Designing a minibinder against a bacterial tyrosine protein phosphatase

How does a small protein grip a surface made largely of loops and charged side chains? Such groups are already comfortable in water, so a binder must compensate for the water it displaces. The site on this bacterial tyrosine protein phosphatase poses that problem, with arginines, acidic residues and a tryptophan close together.

The target sequence is: MTTHVYWVEGPWLGRLAISPRPRGGDWLEDEVRSWQHAGLDVVVSLLTSDEIAELDLMQEAKLCQNHGLQFVSFPIVDRSVPSSQRNAIEVIKKLDEALTAGKNVIIHCRQGIGRAALIAAALLISSDIDAEAAIQRISTARGVAVPETPEQRKWVKDFVRKLATKLKV

The starting binder, 81 residues long, is: QKKSLEELLEEAKDAMEKFAEYAEEDPENKEIAEELEYASSVDKYYNYAMQYPDRFKGSPNFKEAVEAYKRYQAEVERQQQ

Structure prediction before any mutation:
Amino acid sequence: MTTHVYWVEGPWLGRLAISPRPRGGDWLEDEVRSWQHAGLDVVVSLLTSDEIAELDLMQEAKLCQNHGLQFVSFPIVDRSVPSSQRNAIEVIKKLDEALTAGKNVIIHCRQGIGRAALIAAALLISSDIDAEAAIQRISTARGVAVPETPEQRKWVKDFVRKLATKLKV
Amino acid sequence: QKKSLEELLEEAKDAMEKFAEYAEEDPENKEIAEELEYASSVDKYYNYAMQYPDRFKGSPNFKEAVEAYKRYQAEVERQQQ
């Protein structure tokens, strides 16, 4: 009964997945072992510190380390977008390098529909996939329309310009 | 030979997972099944499930989850003496 992993097609040697948050507390190590057995290498949590406490996920980073998984924390306020464009670009570059090197990456938030879709879409856009095509690909993989809010959809569509601004400097 | 606390916890977790899968099969139980999935401990799971005893009283999976929890909790109490 481990949390479902939704694989997103991409052009990397490695594989990308999104999911809802893992079960916490007594079940959290089972979730981490399930990721390990699925061949995941990098776990990205987009949860805030308040959500981590609420969901009993405070041991997630340590359990990942104990099972040989890299843990990346990049908190995004629920139903919102990254607060720093620079930090978001840095995280996306790090994840793109991992995927290109053949590492398998899972990104989770609370439901795997809003915030996780932002980062997954940005990774696809960084690989020259059109923003609408990226959204559609993730929606198909997740089985529901993503992301959750108009602000989040705008952030995804604006990401191409954010990359272009970076390149012109 | 007596089961360890860890073995009893794993048995309770397994029984609760089987019950949660059973509960999800019925659309009328969707909200309850979702709350049970968010329970982060076997104690929280048990307390949520016991708010709905009449809904599940005929379920062998519910009965097994209750009994597995009780075996686990009895050992917790014994070790705390």

All structures and binding outcomes here are computed predictions, not measurements.

In the starting model, Lys13 on the binder's first helix forms a salt bridge with target Asp30, hydrogen bonds to the backbone of target Asp26, and lies against that residue and its neighbor Trp27. Binder Glu17 engages target Arg23 and Trp27, while binder Ser40 and Val42 use their backbones to hold target Asp26. Each mutant is built from and compared with the best design so far, called the reference.

Relative to the starting reference, E17W is predicted to bind worse. Binder Glu17 makes a salt bridge with target Arg23 and a hydrogen bond to target Trp27. Tryptophan has no charge to offer and may be too bulky here, although the model cannot place it reliably.

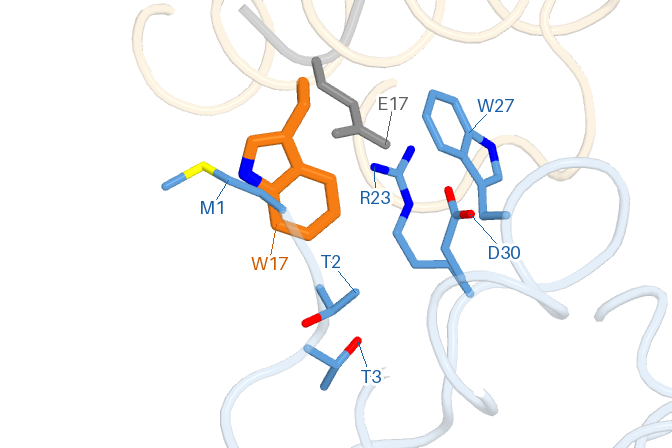
E17W is shown with the old side chain in gray, the new one in orange, and target residues including Arg23, Trp27 and Asp30 in blue. Dashes in these pictures mark polar contacts in a single prediction; only those that persist from model to model count as bonds in the text.

The predicted effect of V42F on binding is unfavorable. Binder Val42, in the third helix, rests against target Trp27 while its backbone bonds to target Asp26. The mutant's pose is uncertain, but a large ring plausibly fits this spot less well than compact valine.

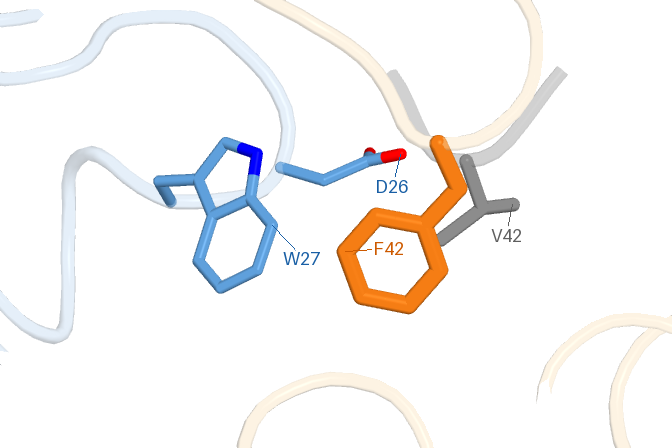
V42F is shown beside target Asp26 and Trp27.

Carrying K13L/E17K, the binder is expected to attach less firmly. Leucine cannot reproduce the salt bridge from binder Lys13 to target Asp30, and lysine at 17 would bring positive charge toward target Arg23. Either swap could be responsible, and there is no dependable pose to consult.

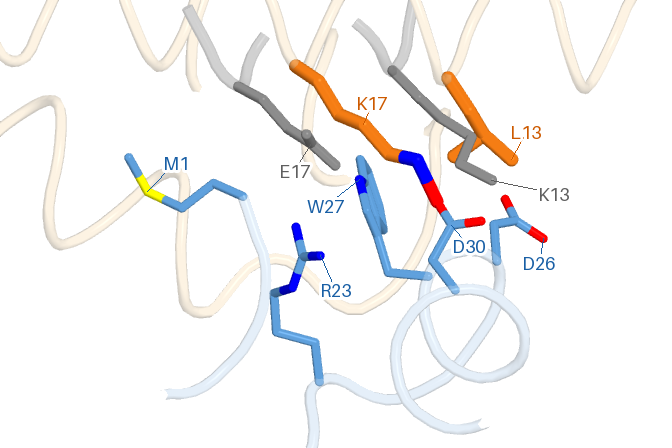
K13L/E17K is shown with target Arg23, Asp26, Trp27 and Asp30.

The mutant K13Y/A20L is predicted to reduce affinity. Tyrosine gives up the charge that binder Lys13 presents to target Asp30, while binder Ala20, farther along the first helix, has no consistent target contact to lose. That suggests position 13 as the cause, but the swaps are not separated and their new contacts are unresolved.

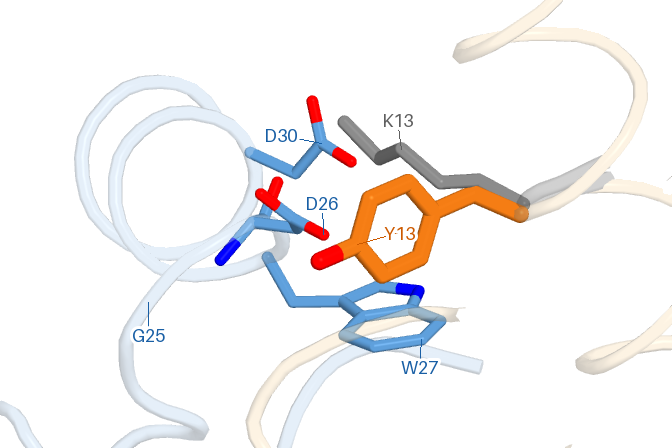
K13Y is laid onto the reference pose near target Gly25, Asp26, Trp27 and Asp30.

After E17K/A39P, modelled binding is reduced. The charge facing target Arg23 is again reversed. Binder Ala39, a loop residue that only grazes target Trp27, becomes proline, which restricts the backbone and might reshape the loop. The model settles on no clear arrangement, so both explanations remain inferences.

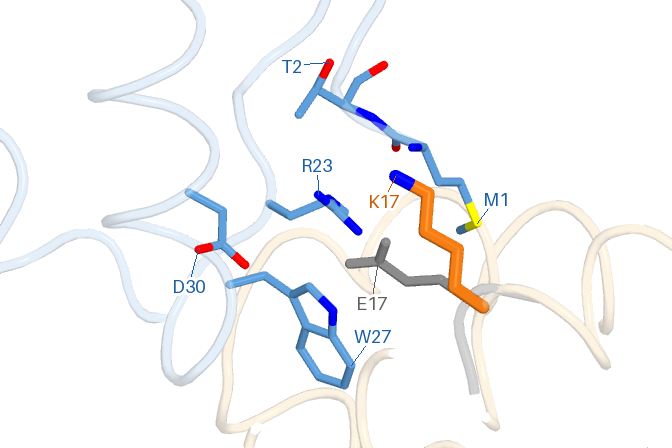
E17K is laid onto the reference pose near target Met1, Arg23, Trp27 and Asp30.

When Y38F/V42A is applied, binding is expected to weaken. Binder Tyr38, in the second helix, leans on target Arg21, and binder Val42 covers part of target Trp27. The swaps remove a hydroxyl from one and nonpolar surface from the other. Without a trustworthy pose, we cannot tell which loss matters.

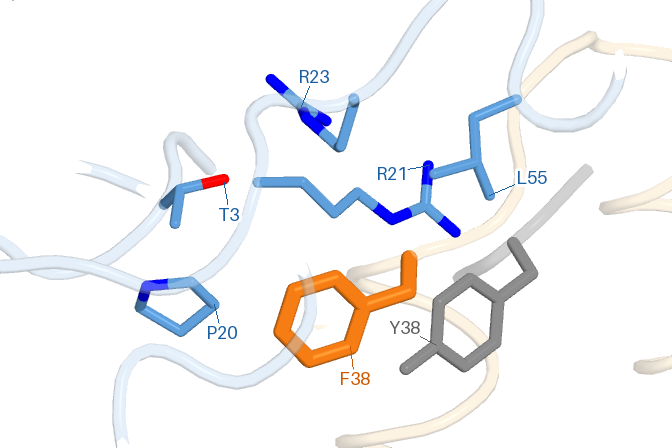
Y38F is shown with target Pro20, Arg21, Arg23 and Leu55.

Relative to the reference, E17M is predicted to bind about the same, so the starting design stays. Methionine cannot form the salt bridge that binder Glu17 makes with target Arg23, which suggests that this pairing is dispensable. A flexible, neutral chain may compensate by being easier to remove from water, but its placement is too uncertain for contacts to explain the tie.

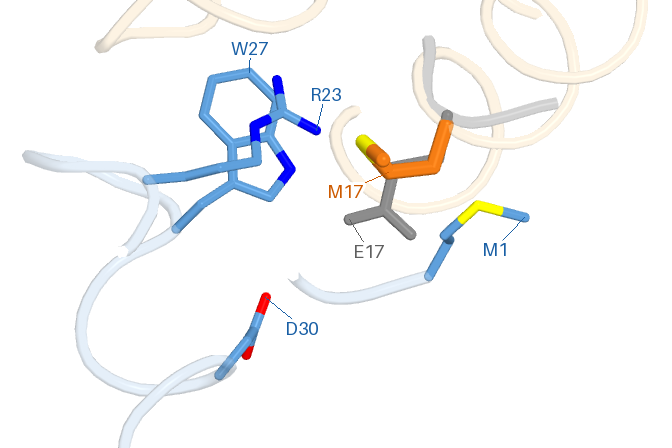
E17M is shown with target Met1, Arg23, Trp27 and Asp30.

The computed effect of E17D/Y45H is favorable, and both swaps enter the reference. Binder Asp17 keeps the salt bridge to target Arg23 and the hydrogen bond to target Trp27, and adds a hydrogen bond to the backbone of target Met1. Binder Tyr38 also comes to rest against target Arg23. Position 45, in the binder's third helix, makes no lasting target contact as either residue. The shorter acid is therefore the likelier contributor, though no mutant isolates it.

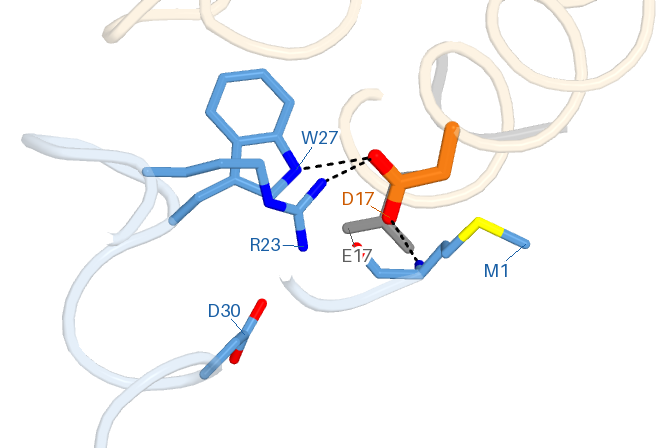
E17D is shown with target Met1, Arg23, Trp27 and Asp30.

Carrying K13F/E37R, the binder is predicted to hold far less firmly. Phenylalanine can supply neither the salt bridge nor the side-chain hydrogen bond of binder Lys13. In the second helix, binder Glu37 lightly touches target Arg23, so arginine there could set two positive charges side by side. Neither new residue is placed with confidence, and the blame cannot be divided.

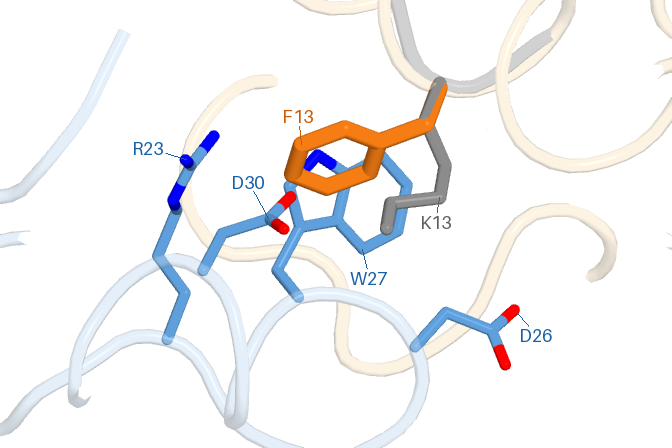
K13F is laid onto the reference pose near target Arg23, Asp26, Trp27 and Asp30.

The mutant A39W is predicted to reduce affinity sharply. Binder Ala39 only brushes target Trp27, but slight contact need not mean spare room. Tryptophan may crowd the loop that also carries binder Ser40, although no reliable structure confirms this.

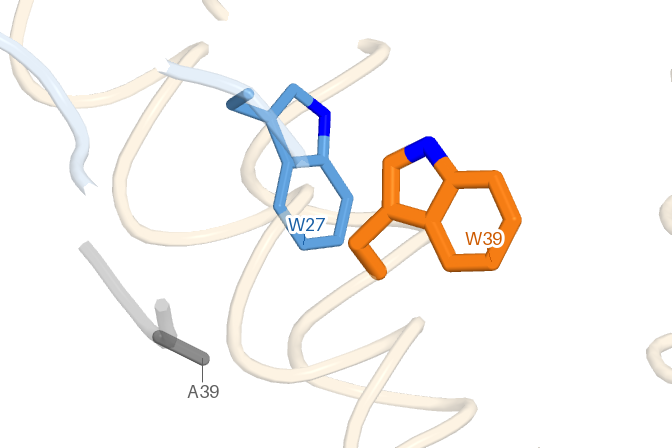
A39W is laid onto the reference pose beside target Trp27.

After L9E, modelled binding is greatly reduced. Binder Leu9, on the first helix, sits just within reach of target Asp26. The glutamate's position is unresolved, but repulsion between the two acids is a reasonable inference.

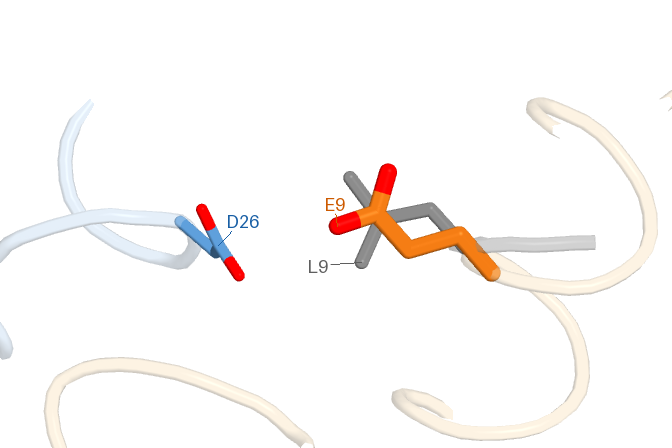
L9E is shown beside target Asp26.

When D17K is applied, binding is expected to weaken greatly. Binder Asp17 interacts with target Met1, Arg23 and Trp27, whereas lysine has no well-defined pose. This time the charge reversal stands alone. Since neutral methionine is tolerated in the starting design, placing a positive charge near target Arg23 probably costs more than simply removing the acid.

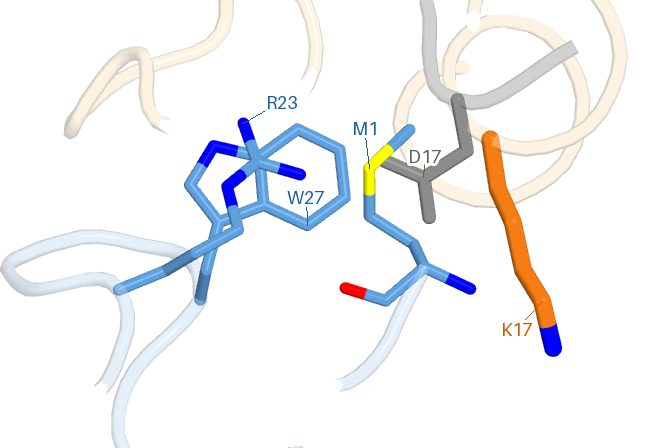
D17K is shown with target Met1, Arg23 and Trp27.

Relative to the reference, L9K is predicted to bind far better, and it is carried forward. Where binder Leu9 scarcely reaches target Asp26, Lys9 lies against it and forms a salt bridge. Compare L9E: opposite charges at one position give opposite outcomes, which argues that complementing this aspartate drives the gain.

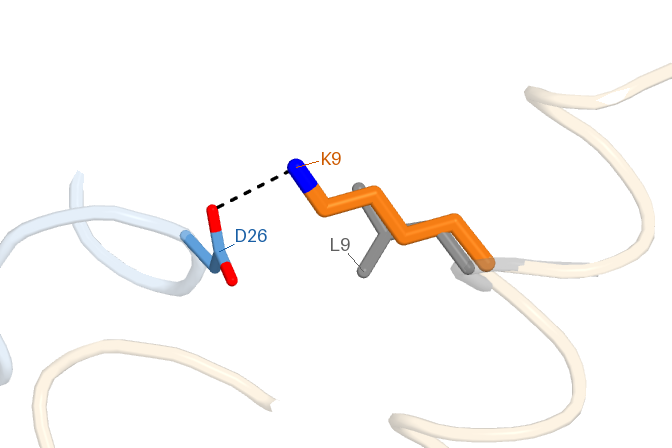
L9K is shown beside target Asp26.

The computed effect of K9R/E21M is strongly unfavorable. Binder Arg9 keeps the salt bridge to target Asp26 but loses lysine's close packing against it. On the same helix, binder Met21 touches target Met1 as Glu21 does, and elsewhere binder Tyr38 loses its contact with target Arg23. The lost packing may explain the drop, but it cannot be assigned to either swap alone.

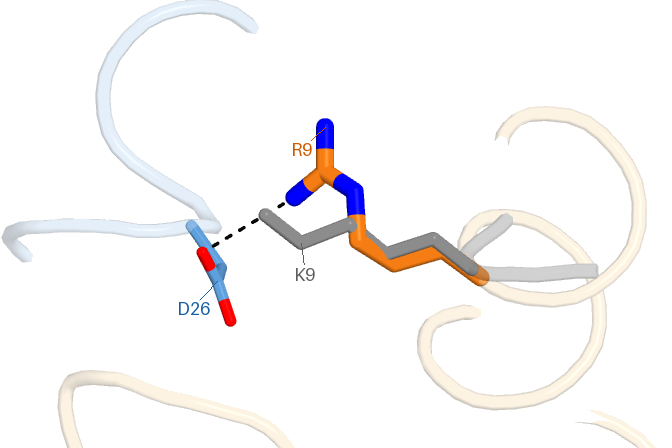
K9R is shown beside target Asp26.

Carrying M16N, the binder is expected to attach much less firmly. Binder Met16, in the first helix, lays its nonpolar chain against target Trp27. Asparagine is shorter and polar, so it probably covers the ring poorly, though the mutant's geometry remains uncertain.

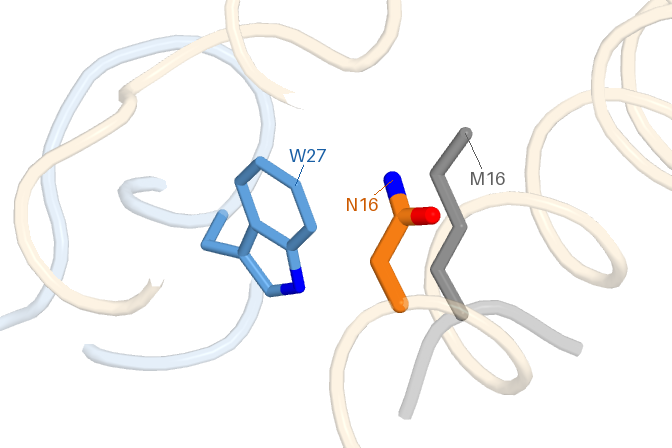
M16N is shown beside target Trp27.

The mutant E24V is predicted to lower affinity. Binder Glu24, late in the first helix, makes only glancing contact with target Met1, and valine makes no consistent contact at all. So small a change in contacts does not readily explain the result.

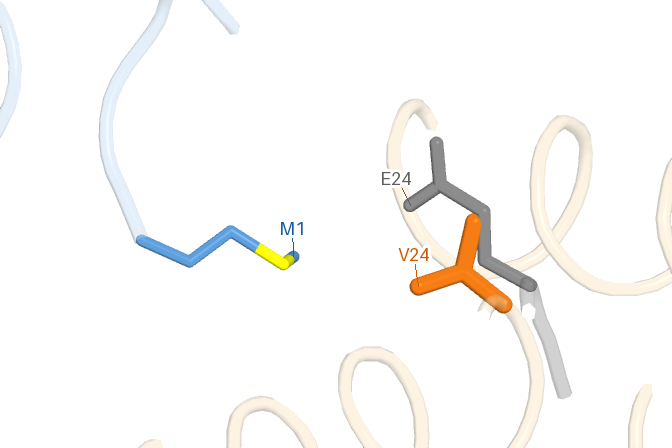
E24V is shown beside target Met1.

After E37Y, modelled binding is greatly improved, and this mutant becomes the reference. Before the swap, binder Glu37 has a backbone hydrogen bond to target Arg23. Tyr37 nestles against target Met1 and Arg23, hydrogen bonds to the backbone of target Thr2 and Thr3, and makes further hydrogen bonds to target Thr3 and Arg23. Nearby, binder Tyr38 gains a hydrogen bond to the backbone of target Arg21, and binder Ser40 recovers the one to target Asp56 seen in the starting model. Tyrosine seems to suit this polar corner because it combines a broad ring with a hydroxyl that can both donate and accept hydrogen bonds.

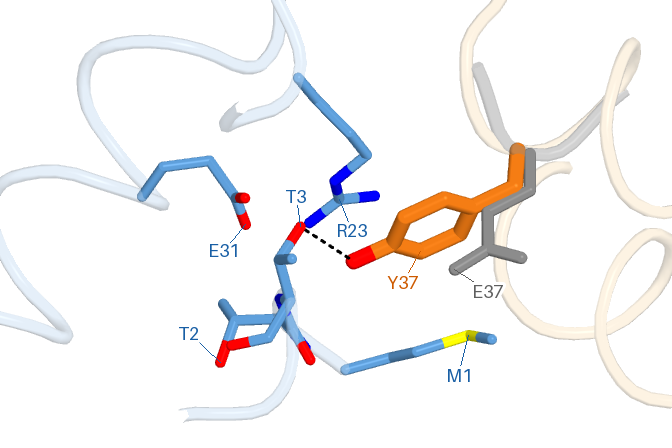
E37Y is shown with target Met1, Thr2, Thr3, Arg23 and Glu31.

When S41P is applied, binding is expected to weaken, so the serine stays. This binder loop position only skims target Asp26 and Trp27 as either residue, and the changes appear next door. Binder Ser40 loses its backbone-to-backbone hydrogen bond with target Asp26, its hydrogen bond to target Asp56 and its packing against target Gly24. It gains other hydrogen bonds to the backbone of target Gly24 and Asp26, plus contact with target Trp27. Proline apparently shifts the loop into a less favorable arrangement.

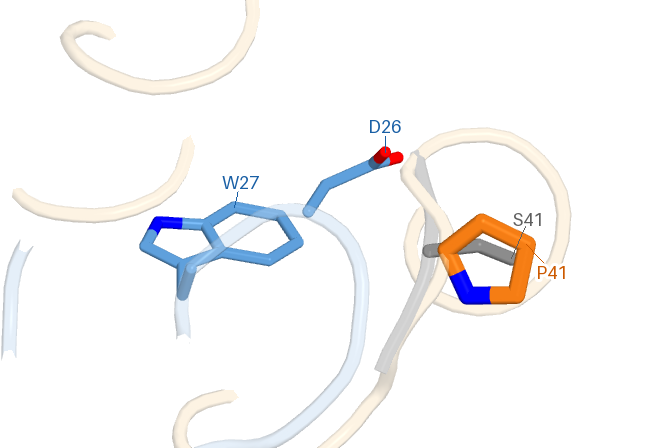
S41P is shown beside target Asp26 and Trp27.

The best design overall carries L9K/E17D/E37Y/Y45H. It is predicted to bind far better than the starting design, and its interface is modelled with confidence.

Its sequence is: QKKSLEELKEEAKDAMDKFAEYAEEDPENKEIAEELYYASSVDKHYNYAMQYPDRFKGSPNFKEAVEAYKRYQAEVERQQQ

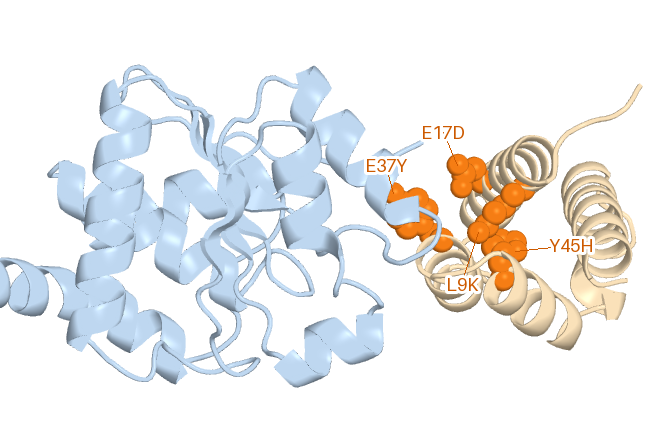
The final complex is shown with the target in pale blue, the binder in pale orange, and the side chains changed by L9K/E17D/E37Y/Y45H as orange spheres.

The predictions favor a binder whose first helix matches the target's charges locally. Lysines at binder positions 9 and 13 pair with target Asp26 and Asp30, although Lys13 is only ever replaced alongside another swap. Aspartate at binder position 17 suits target Arg23 and Trp27, with methionine about as good as glutamate there. Binder Met16 and Val42 supply moderately sized nonpolar surfaces for target Trp27. Tyrosines at binder positions 37 and 38 combine packing with hydrogen bonds around the target's N-terminus, Arg21 and Arg23, while binder Ser40 ties its loop to target Asp26 and Asp56.

On the binder, the predictions argue against an acid at 9, lysine or tryptophan at 17, a short polar residue at 16, valine at 24, large rings at 39 or 42, and proline at 41. They favor complementary charges and polar aromatic contacts, arranged around a tryptophan that is covered without being crowded.